Editing a nanobody against a Streptomyces lincolnensis protein

The target is the uncharacterized 17.2 kDa protein in the melC2-rnhH intergenic region of Streptomyces lincolnensis.

Target sequence: MSKVEESIEVGVPVHTAYNQWTQFETFPQFMSGVERIEQRTDTLTHWVTSVNGVHKEFDAEITEQIPDERVAWTTVGGEAEQAGVVTFHRLDDDHTKVMLQMDFHPDSVTEKVGDKLGFVKRQTKGDLERFKKFIEERGQETGGWRGAVI

Starting nanobody, numbered sequentially along the chain: EVQVVESGGGLVQPGGSLRLSCAASGFISGDRSLFMGWYRQAPGNQHERVAIIFRNGRTYYPDSVKGRFTISRDNAKNTGYLQMNSLKSEDTAVYYCAALGFEEWLNRYWGQGTQVTVSS

Predicted complex (target, then binder):
Amino acid sequence: MSKVEESIEVGVPVHTAYNQWTQFETFPQFMSGVERIEQRTDTLTHWVTSVNGVHKEFDAEITEQIPDERVAWTTVGGEAEQAGVVTFHRLDDDHTKVMLQMDFHPDSVTEKVGDKLGFVKRQTKGDLERFKKFIEERGQETGGWRGAVI
Amino acid sequence: EVQVVESGGGLVQPGGSLRLSCAASGFISGDRSLFMGWYRQAPGNQHERVAIIFRNGRTYYPDSVKGRFTISRDNAKNTGYLQMNSLKSEDTAVYYCAALGFEEWLNRYWGQGTQVTVSS
């Protein structure tokens, strides 16, 4: 398993940043490799991605979700195996640190792990920067889900 | 220190059954284990996940074992089980338990593996 850890500071309250991350179907607006997400249940999503010319579909299940603290998931079917956690850290009333940690498997025995890891790190940081721009320009979230998954 | 230990492997004839156990220990909090999963690897093959169970009891299986394998967990003992029925020669592999935890850092913890051999 390869690991990625990236973080960014965003100029919105923790409530705003967290709520926006619960709006999975909006991710294509700031995540470059995500074509579409369909929320199937409160905890199950279907992802359609296109990354570096590779098209994939997979399902992900929320493993833990705590309002204003974190969202954690893992894939449960389809073309990808990964798990991740995004955490939210209040810096002050108007600033939040967002941290994303993921592990993932290389797709095949011929895949160069080092090259894929570097690409995923850069893409992940870019996605966080686009998230920052998206939420800061709006000033408020598009919606929010405040339930918990323990 | 988090540890994961498998047991229950062995030699069985086609059509037989085995029950694997996975004991996880060393979590500061048992409720910080996000899921448990079973993986297998035969010589020359990649790892294959054959079952996953979440804290809330939700389970997933690939088509290759669906209907034959059942994962369960006892949260009080922090122990998982894989009941394998109607075993085939194709199920011969080393079986590994894995647990995903999040204390401060996301970590996947692996056992050492237990051999399952299906042979007449």
């Amino acid at each position: 398993m390869s690991k990625v850890e990236e973080s960014i500071e965003v100029g919105v309250p923790v409530h705003t940043a967290y709520n926006q991350w619960t709006q999975f179907e909006t991710f294509p607006q700031f995540m470059s490799g995500v074509e579409r997400i369909e929320q199937r249940t409160d905890t199950l999503t279907h992802w359609v991605t296109s990354v570096n010319g590779v098209h994939k579909e997979f399902d992900a299940e929320i493993t833990e979700q705590i309002p204003d603290e974190r969202v954690a998931w893992t894939t449960v079917g389809g073309e990808a195996e990964q798990a991740g956690v995004v955490t939210f850290h209040r810096l002050d009333d108007d600033h939040t640190k967002v941290m994303l940690q993921m592990d993932f498997h290389p797709d095949s025995v011929t895949e160069k792990v080092g090259d894929k890891l570097g690409f995923v790190k850069r893409q992940t940081k870019g996605d966080l920067e686009r998230f920052k721009k998206f939420i800061e320009e709006r000033g408020q979230e598009t919606g929010g889900w405040r339930g918990a998954v323990i | 220190e988090v540890q994961v230990v498998e047991s229950g492997g062995g030699l069985v004839q086609p059509g037989g059954s085995l029950r694997l156990s996975c004991a996880a220990s060393g979590f500061i909090s048992g409720d910080r284990s996000l899921f448990m999963g079973w993986y297998r690897q035969a010589p020359g093959n990649q790892h294959e996940r054959v079952a996953i169970i979440f804290r809330n009891g939700r389970t997933y299986y690939p088509d290759s074992v669906k209907g034959r394998f059942t994962i369960s967990r006892d949260n009080a003992k922090n122990t998982g089980y894989l009941q394998m029925n109607s075993l085939k020669s194709e199920d011969t592999a080393v079986y590994y338990c894995a647990a995903l935890g999040f204390e401060e850092w996301l970590n996947r913890y692996w056992g050492q593996g237990t051999q399952v051999t299906v042979s007449s």

All structures and binding outcomes here are computed predictions, not measurements.

The first mutant is Phe102→Leu + Leu106→Thr + Arg108→His, and computed binding falls sharply. In the starting CDR3, Phe102 rests on target Arg70, Val85 and Thr87, Leu106 fits against target Gly84, Gln101 and Met102, and Arg108 forms a salt bridge with target Asp103. The mutant cannot be placed reliably. Losing hydrophobic bulk and a positive charge is a plausible cause, but the edits cannot be separated. The starting design remains the baseline.

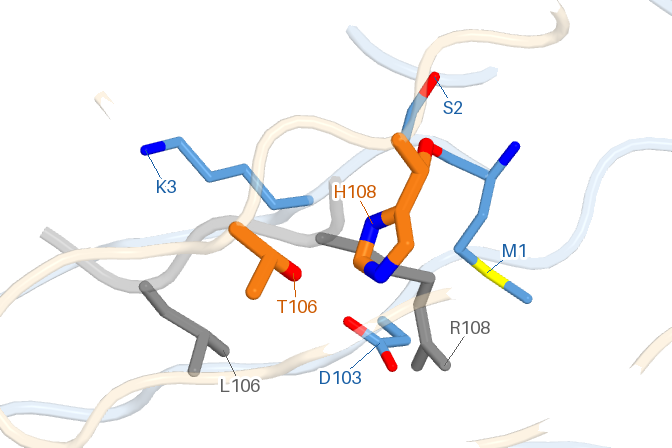
Arg108→His and Leu106→Thr, with the old binder laid onto the new pose, show old side chains in gray, new ones in orange, and target Met1, Lys3 and Asp103 in blue. Throughout, dashed lines are the polar contacts of just the one model drawn; the discussion ignores those that don't recur across predictions.

With Glu104→Thr + Leu106→Ile, computed binding also goes far down. In the baseline, the backbone at both positions hydrogen-bonds to target Gln101, and that of Leu106 also to target Lys3. Threonine and isoleucine branch close to the backbone and might disturb this pairing, though there is no dependable mutant structure to check.

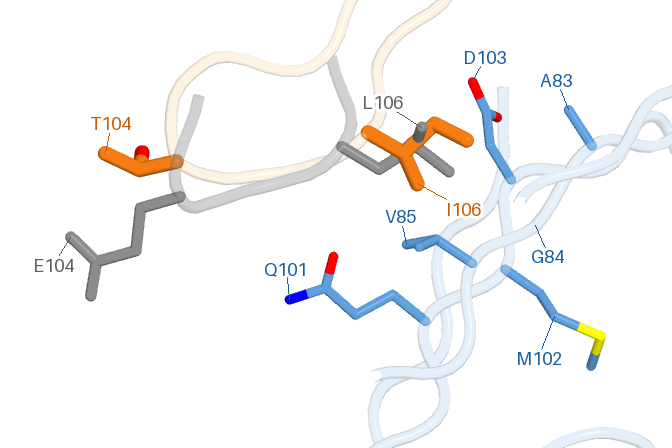
Leu106→Ile and Glu104→Thr appear with target Gly84, Val85, Gln101 and Met102.

Ile28→Thr + Ser29→Asn leaves computed binding about level. Neither CDR1 position holds a lasting contact with the target, before or after. Contacts appear elsewhere, including a salt bridge from binder Arg108 to target Glu81, but bring no clear benefit, so the edits are not kept.

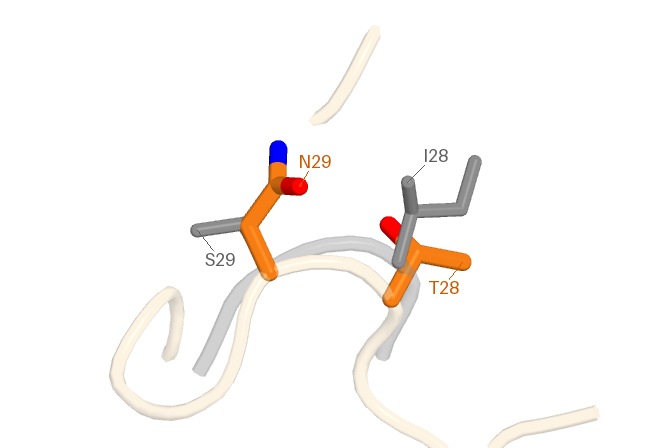
Ile28→Thr and Ser29→Asn have no target residue near enough to draw.

Next is Asp31→Ser + Trp105→Val, which raises computed binding and becomes the baseline. CDR1 position 31 has no steady contact in either form. In CDR3, Trp105 lies against target Glu5 and Gln101, whereas valine only grazes target Lys3 and Gln101. The large ring is evidently dispensable, but the contacts do not explain the gain, and neither edit can take sole credit.

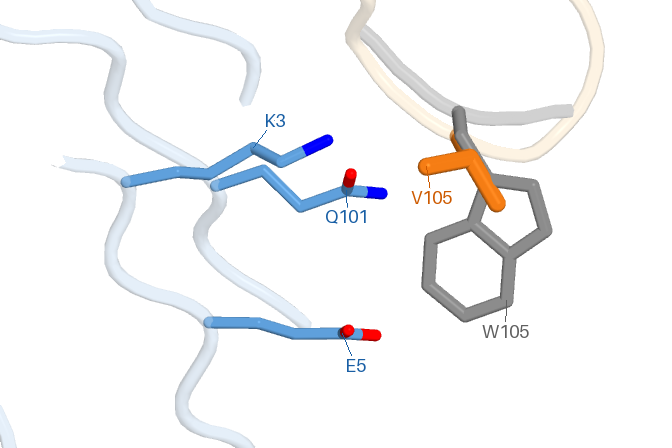
Trp105→Val is shown beside target Lys3, Glu5 and Gln101.

For Arg55→Ser + Asn56→Ser, computed binding drops steeply, and the baseline stands. In its CDR2, Arg55 forms a salt bridge with target Glu64, while Asn56 just brushes target Ile150. The mutant has no trustworthy pose. Removing the charge pair may be what costs it, at least in this sequence background.

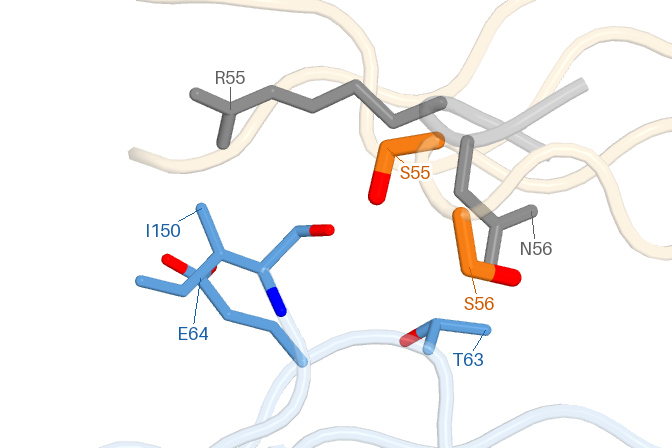
Arg55→Ser and Asn56→Ser are drawn with target Thr63, Glu64 and Ile150.

Phe54→Tyr + Asn56→Phe + Arg108→Gln lowers computed binding. Binder Phe54 covers target Glu61, Thr63 and Thr74. In the mutant, the tyrosine sits on target Thr74 and Val76, and the new Phe56 takes over target Glu61 and Thr63. Binder Gln108 hydrogen-bonds to target Asp103 but cannot form the salt bridge. The whole pose shifts, parting binder Phe35 from target Thr74 and binder Tyr39 from target Glu81, and new contacts around target His105 apparently do not compensate.

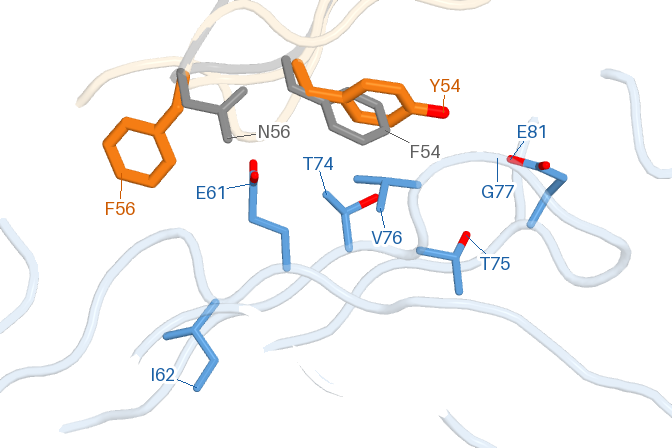
Phe54→Tyr and Asn56→Phe appear near target Glu61, Thr74 and Val76, with the old binder laid onto the new pose.

With Phe54→Leu alone, computed binding goes up, and the edit joins the baseline. Leucine keeps the contact with target Glu61 but gives up those with Thr63 and Thr74, and binder Arg58 stops leaning on target Glu61. Lost contacts do not explain a gain, though a smaller, more flexible hydrophobic side chain may sit more easily on these polar strands.

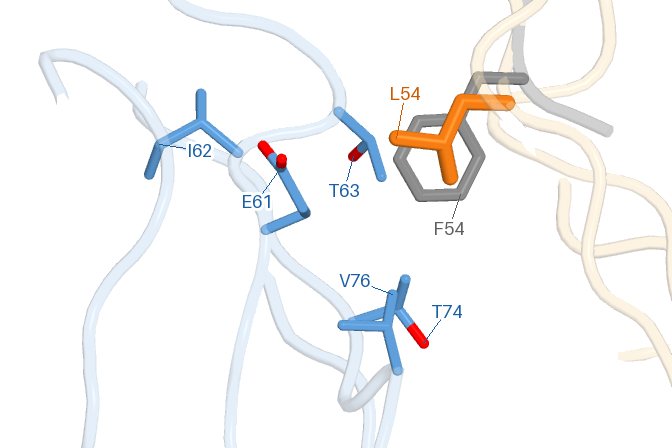
Phe54→Leu is shown with target Glu61, Thr63, Thr74 and Val76.

Asn56→Ser + Glu104→Gly + Asn107→Ser nudges computed binding up, and all three edits are carried forward. Binder position 56 has no steady contact either way, and Ser107 loses the hydrogen bond that asparagine makes to target Lys3. Binder Gly104 keeps the backbone hydrogen bond to target Gln101, which needs no side chain. The source of the slight gain is unclear.

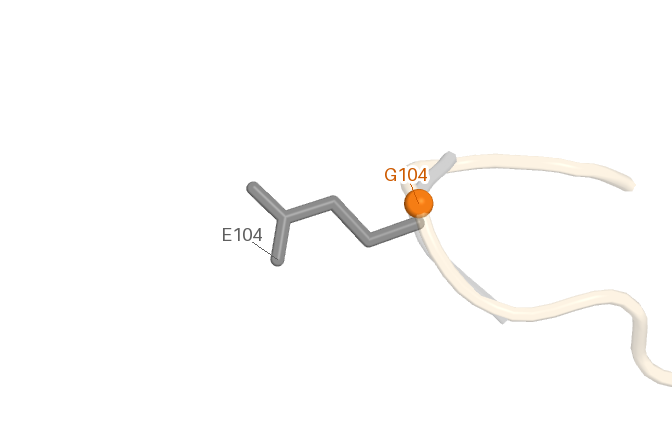
Glu104→Gly is shown with no target residue close enough to draw.

The single edit Phe35→Asn sends computed binding far down. The CDR1 phenylalanine lies on target Thr74 and Ala83, while asparagine meets target Thr63 in a shifted pose. Binder Arg49 loses its hydrogen bond to the backbone of target Thr75, and binder Arg55 its salt bridge with target Glu64. A large ring over these small side chains probably helps seat the whole nanobody.

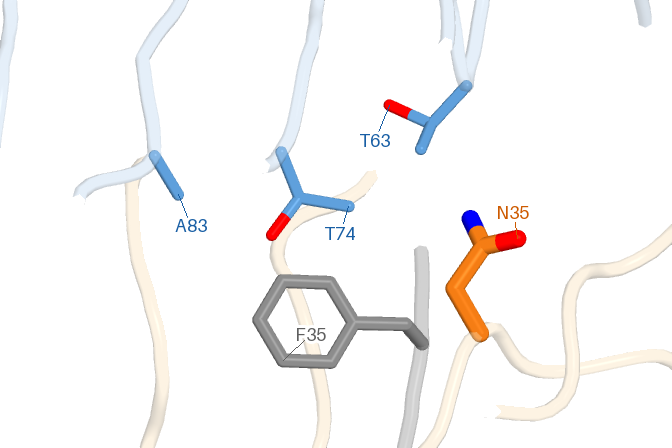
Phe35→Asn appears with target Thr63, Thr74 and Ala83.

After Phe35→Trp + Gly104→Asp + Val105→Glu, computed binding is essentially unchanged, and the baseline stays. Binder Trp35 still covers target Thr74 and adds a hydrogen bond to it, consistent with an aromatic ring suiting this spot. Binder Asp104 preserves the backbone bond to target Gln101. Binder Glu105 gains a salt bridge with target Lys3 but approaches target Glu5, so attraction and repulsion may cancel.

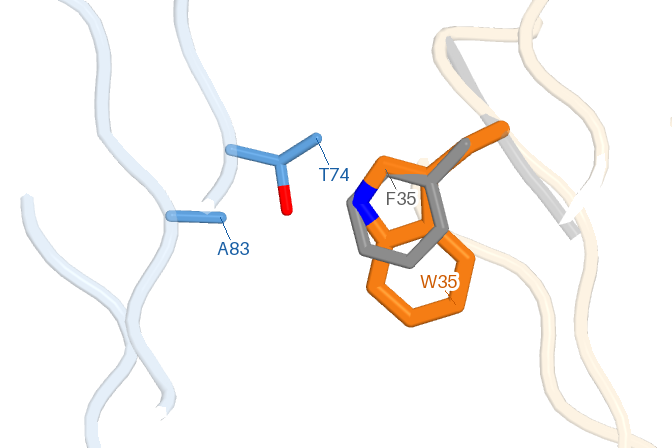
Phe35→Trp is drawn beside target Thr74 and Ala83.

Tyr60→Phe + Leu100→Arg + Arg108→Gln brings a large fall in computed binding. CDR2 Tyr60 rests on target Val76 and hydrogen-bonds to target Glu61, and phenylalanine lacks its hydroxyl. In CDR3, a long charged side chain replaces a leucine that lightly touches target Ala83 and Asp103, while the arginine paired with that aspartate is removed. Without a reliable pose, any of these could be responsible.

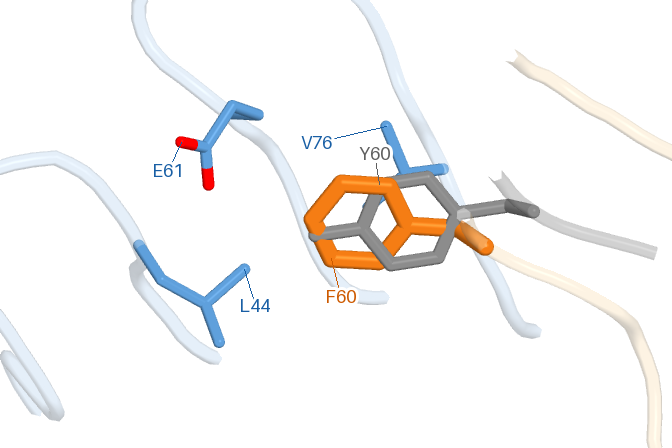
Tyr60→Phe is shown with target Leu44, Glu61 and Val76.

With Tyr60→Phe + Leu106→Thr + Arg108→Tyr, computed binding again plunges, and no convincing complex emerges. The binder gives up the same hydroxyl near target Glu61 and the same charge near target Asp103, along with the leucine against target Gly84, Gln101 and Met102. The share of each loss is unknown.

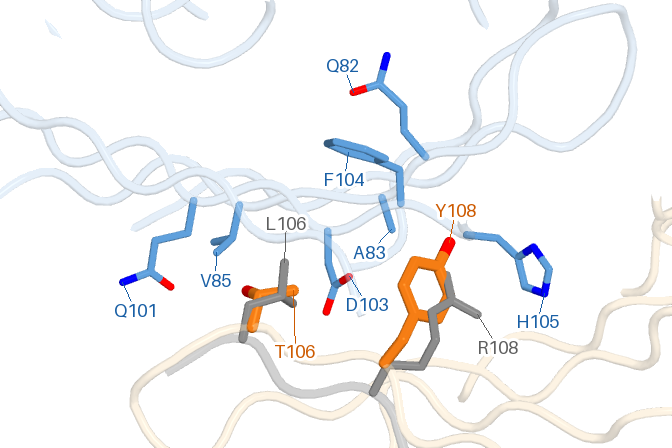
Leu106→Thr and Arg108→Tyr appear with target Val85, Gln101, Asp103 and His105.

Leu106→Tyr by itself takes computed binding far down. The tyrosine actually touches more of the target, hydrogen-bonding to Asp103 and the backbone of Ala83. However, binder Gly104 loses its backbone bond to target Gln101, and binder Phe35 leaves target Ala83. Together with the threonine and isoleucine mutants, this suggests that leucine's particular shape matters more than added contacts.

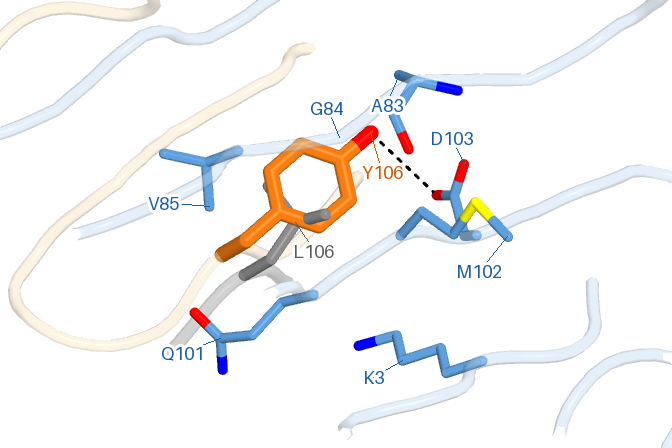
Leu106→Tyr is drawn among target Ala83, Gly84, Gln101, Met102 and Asp103.

Ser33→Ile + Arg55→Ser + Gly101→Tyr lifts computed binding slightly and is kept. Binder positions 33 and 101 make no steady contact before or after. Ser55 trades the salt bridge with target Glu64 for a hydrogen bond to the backbone of target Thr63. Binder Arg32 now pairs with that glutamate, although it also nears the like charge of target Arg70. This handover may explain why serines at 55 and 56 are tolerated here despite their earlier steep drop, but other positions have changed too.

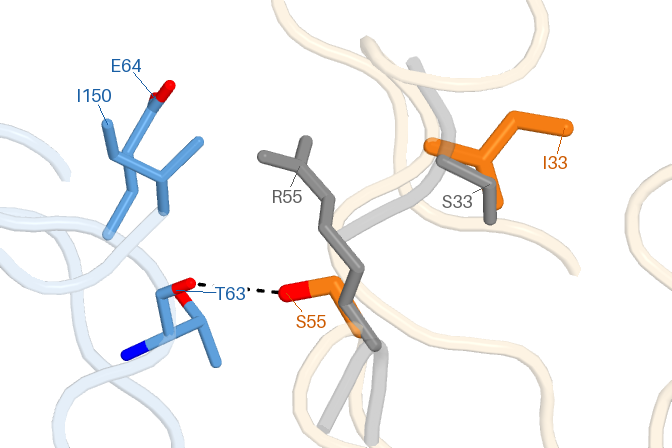
Arg55→Ser and Ser33→Ile are shown with target Thr63, Glu64 and Ile150.

That mutant is the best overall, with a confidently modelled interface and computed binding far above the start. It carries Asp31→Ser + Ser33→Ile + Phe54→Leu + Arg55→Ser + Asn56→Ser + Gly101→Tyr + Glu104→Gly + Trp105→Val + Asn107→Ser.

Final sequence: EVQVVESGGGLVQPGGSLRLSCAASGFISGSRILFMGWYRQAPGNQHERVAIILSSGRTYYPDSVKGRFTISRDNAKNTGYLQMNSLKSEDTAVYYCAALYFEGVLSRYWGQGTQVTVSS

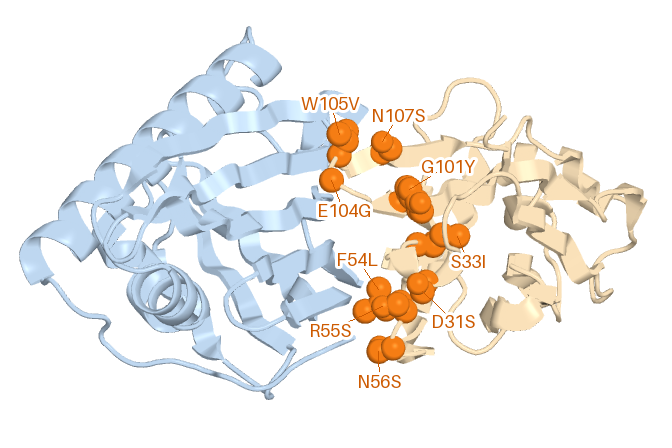
The final complex shows the target in pale blue, the binder in pale orange, and side chains that differ from the start as orange spheres.

The predictions favor a binder whose CDR3 backbone, at 104 and 106, hydrogen-bonds to target Gln101 and Lys3. The clearest side-chain preferences are leucine at 106, an aromatic ring at 35 over target Thr74, and leucine rather than phenylalanine at 54. The best design also keeps Phe102 on target Val85 and Thr87, Tyr60 bonded to target Glu61, and Arg108 paired with target Asp103, although these were only edited in combinations. Target Glu64 seems to want an arginine partner, from binder position 55 or 32. Framework Tyr39 and Arg49, never edited, add hydrogen bonds to target Glu81 and Thr75.

There is room for varied side chains at binder positions 28, 29, 104 and 105. The predictions argue against replacing Leu106, putting a small polar residue at 35, or removing several partners of the target's acidic residues at once. Extra contacts are a poor trade when they displace the ones that seat the nanobody.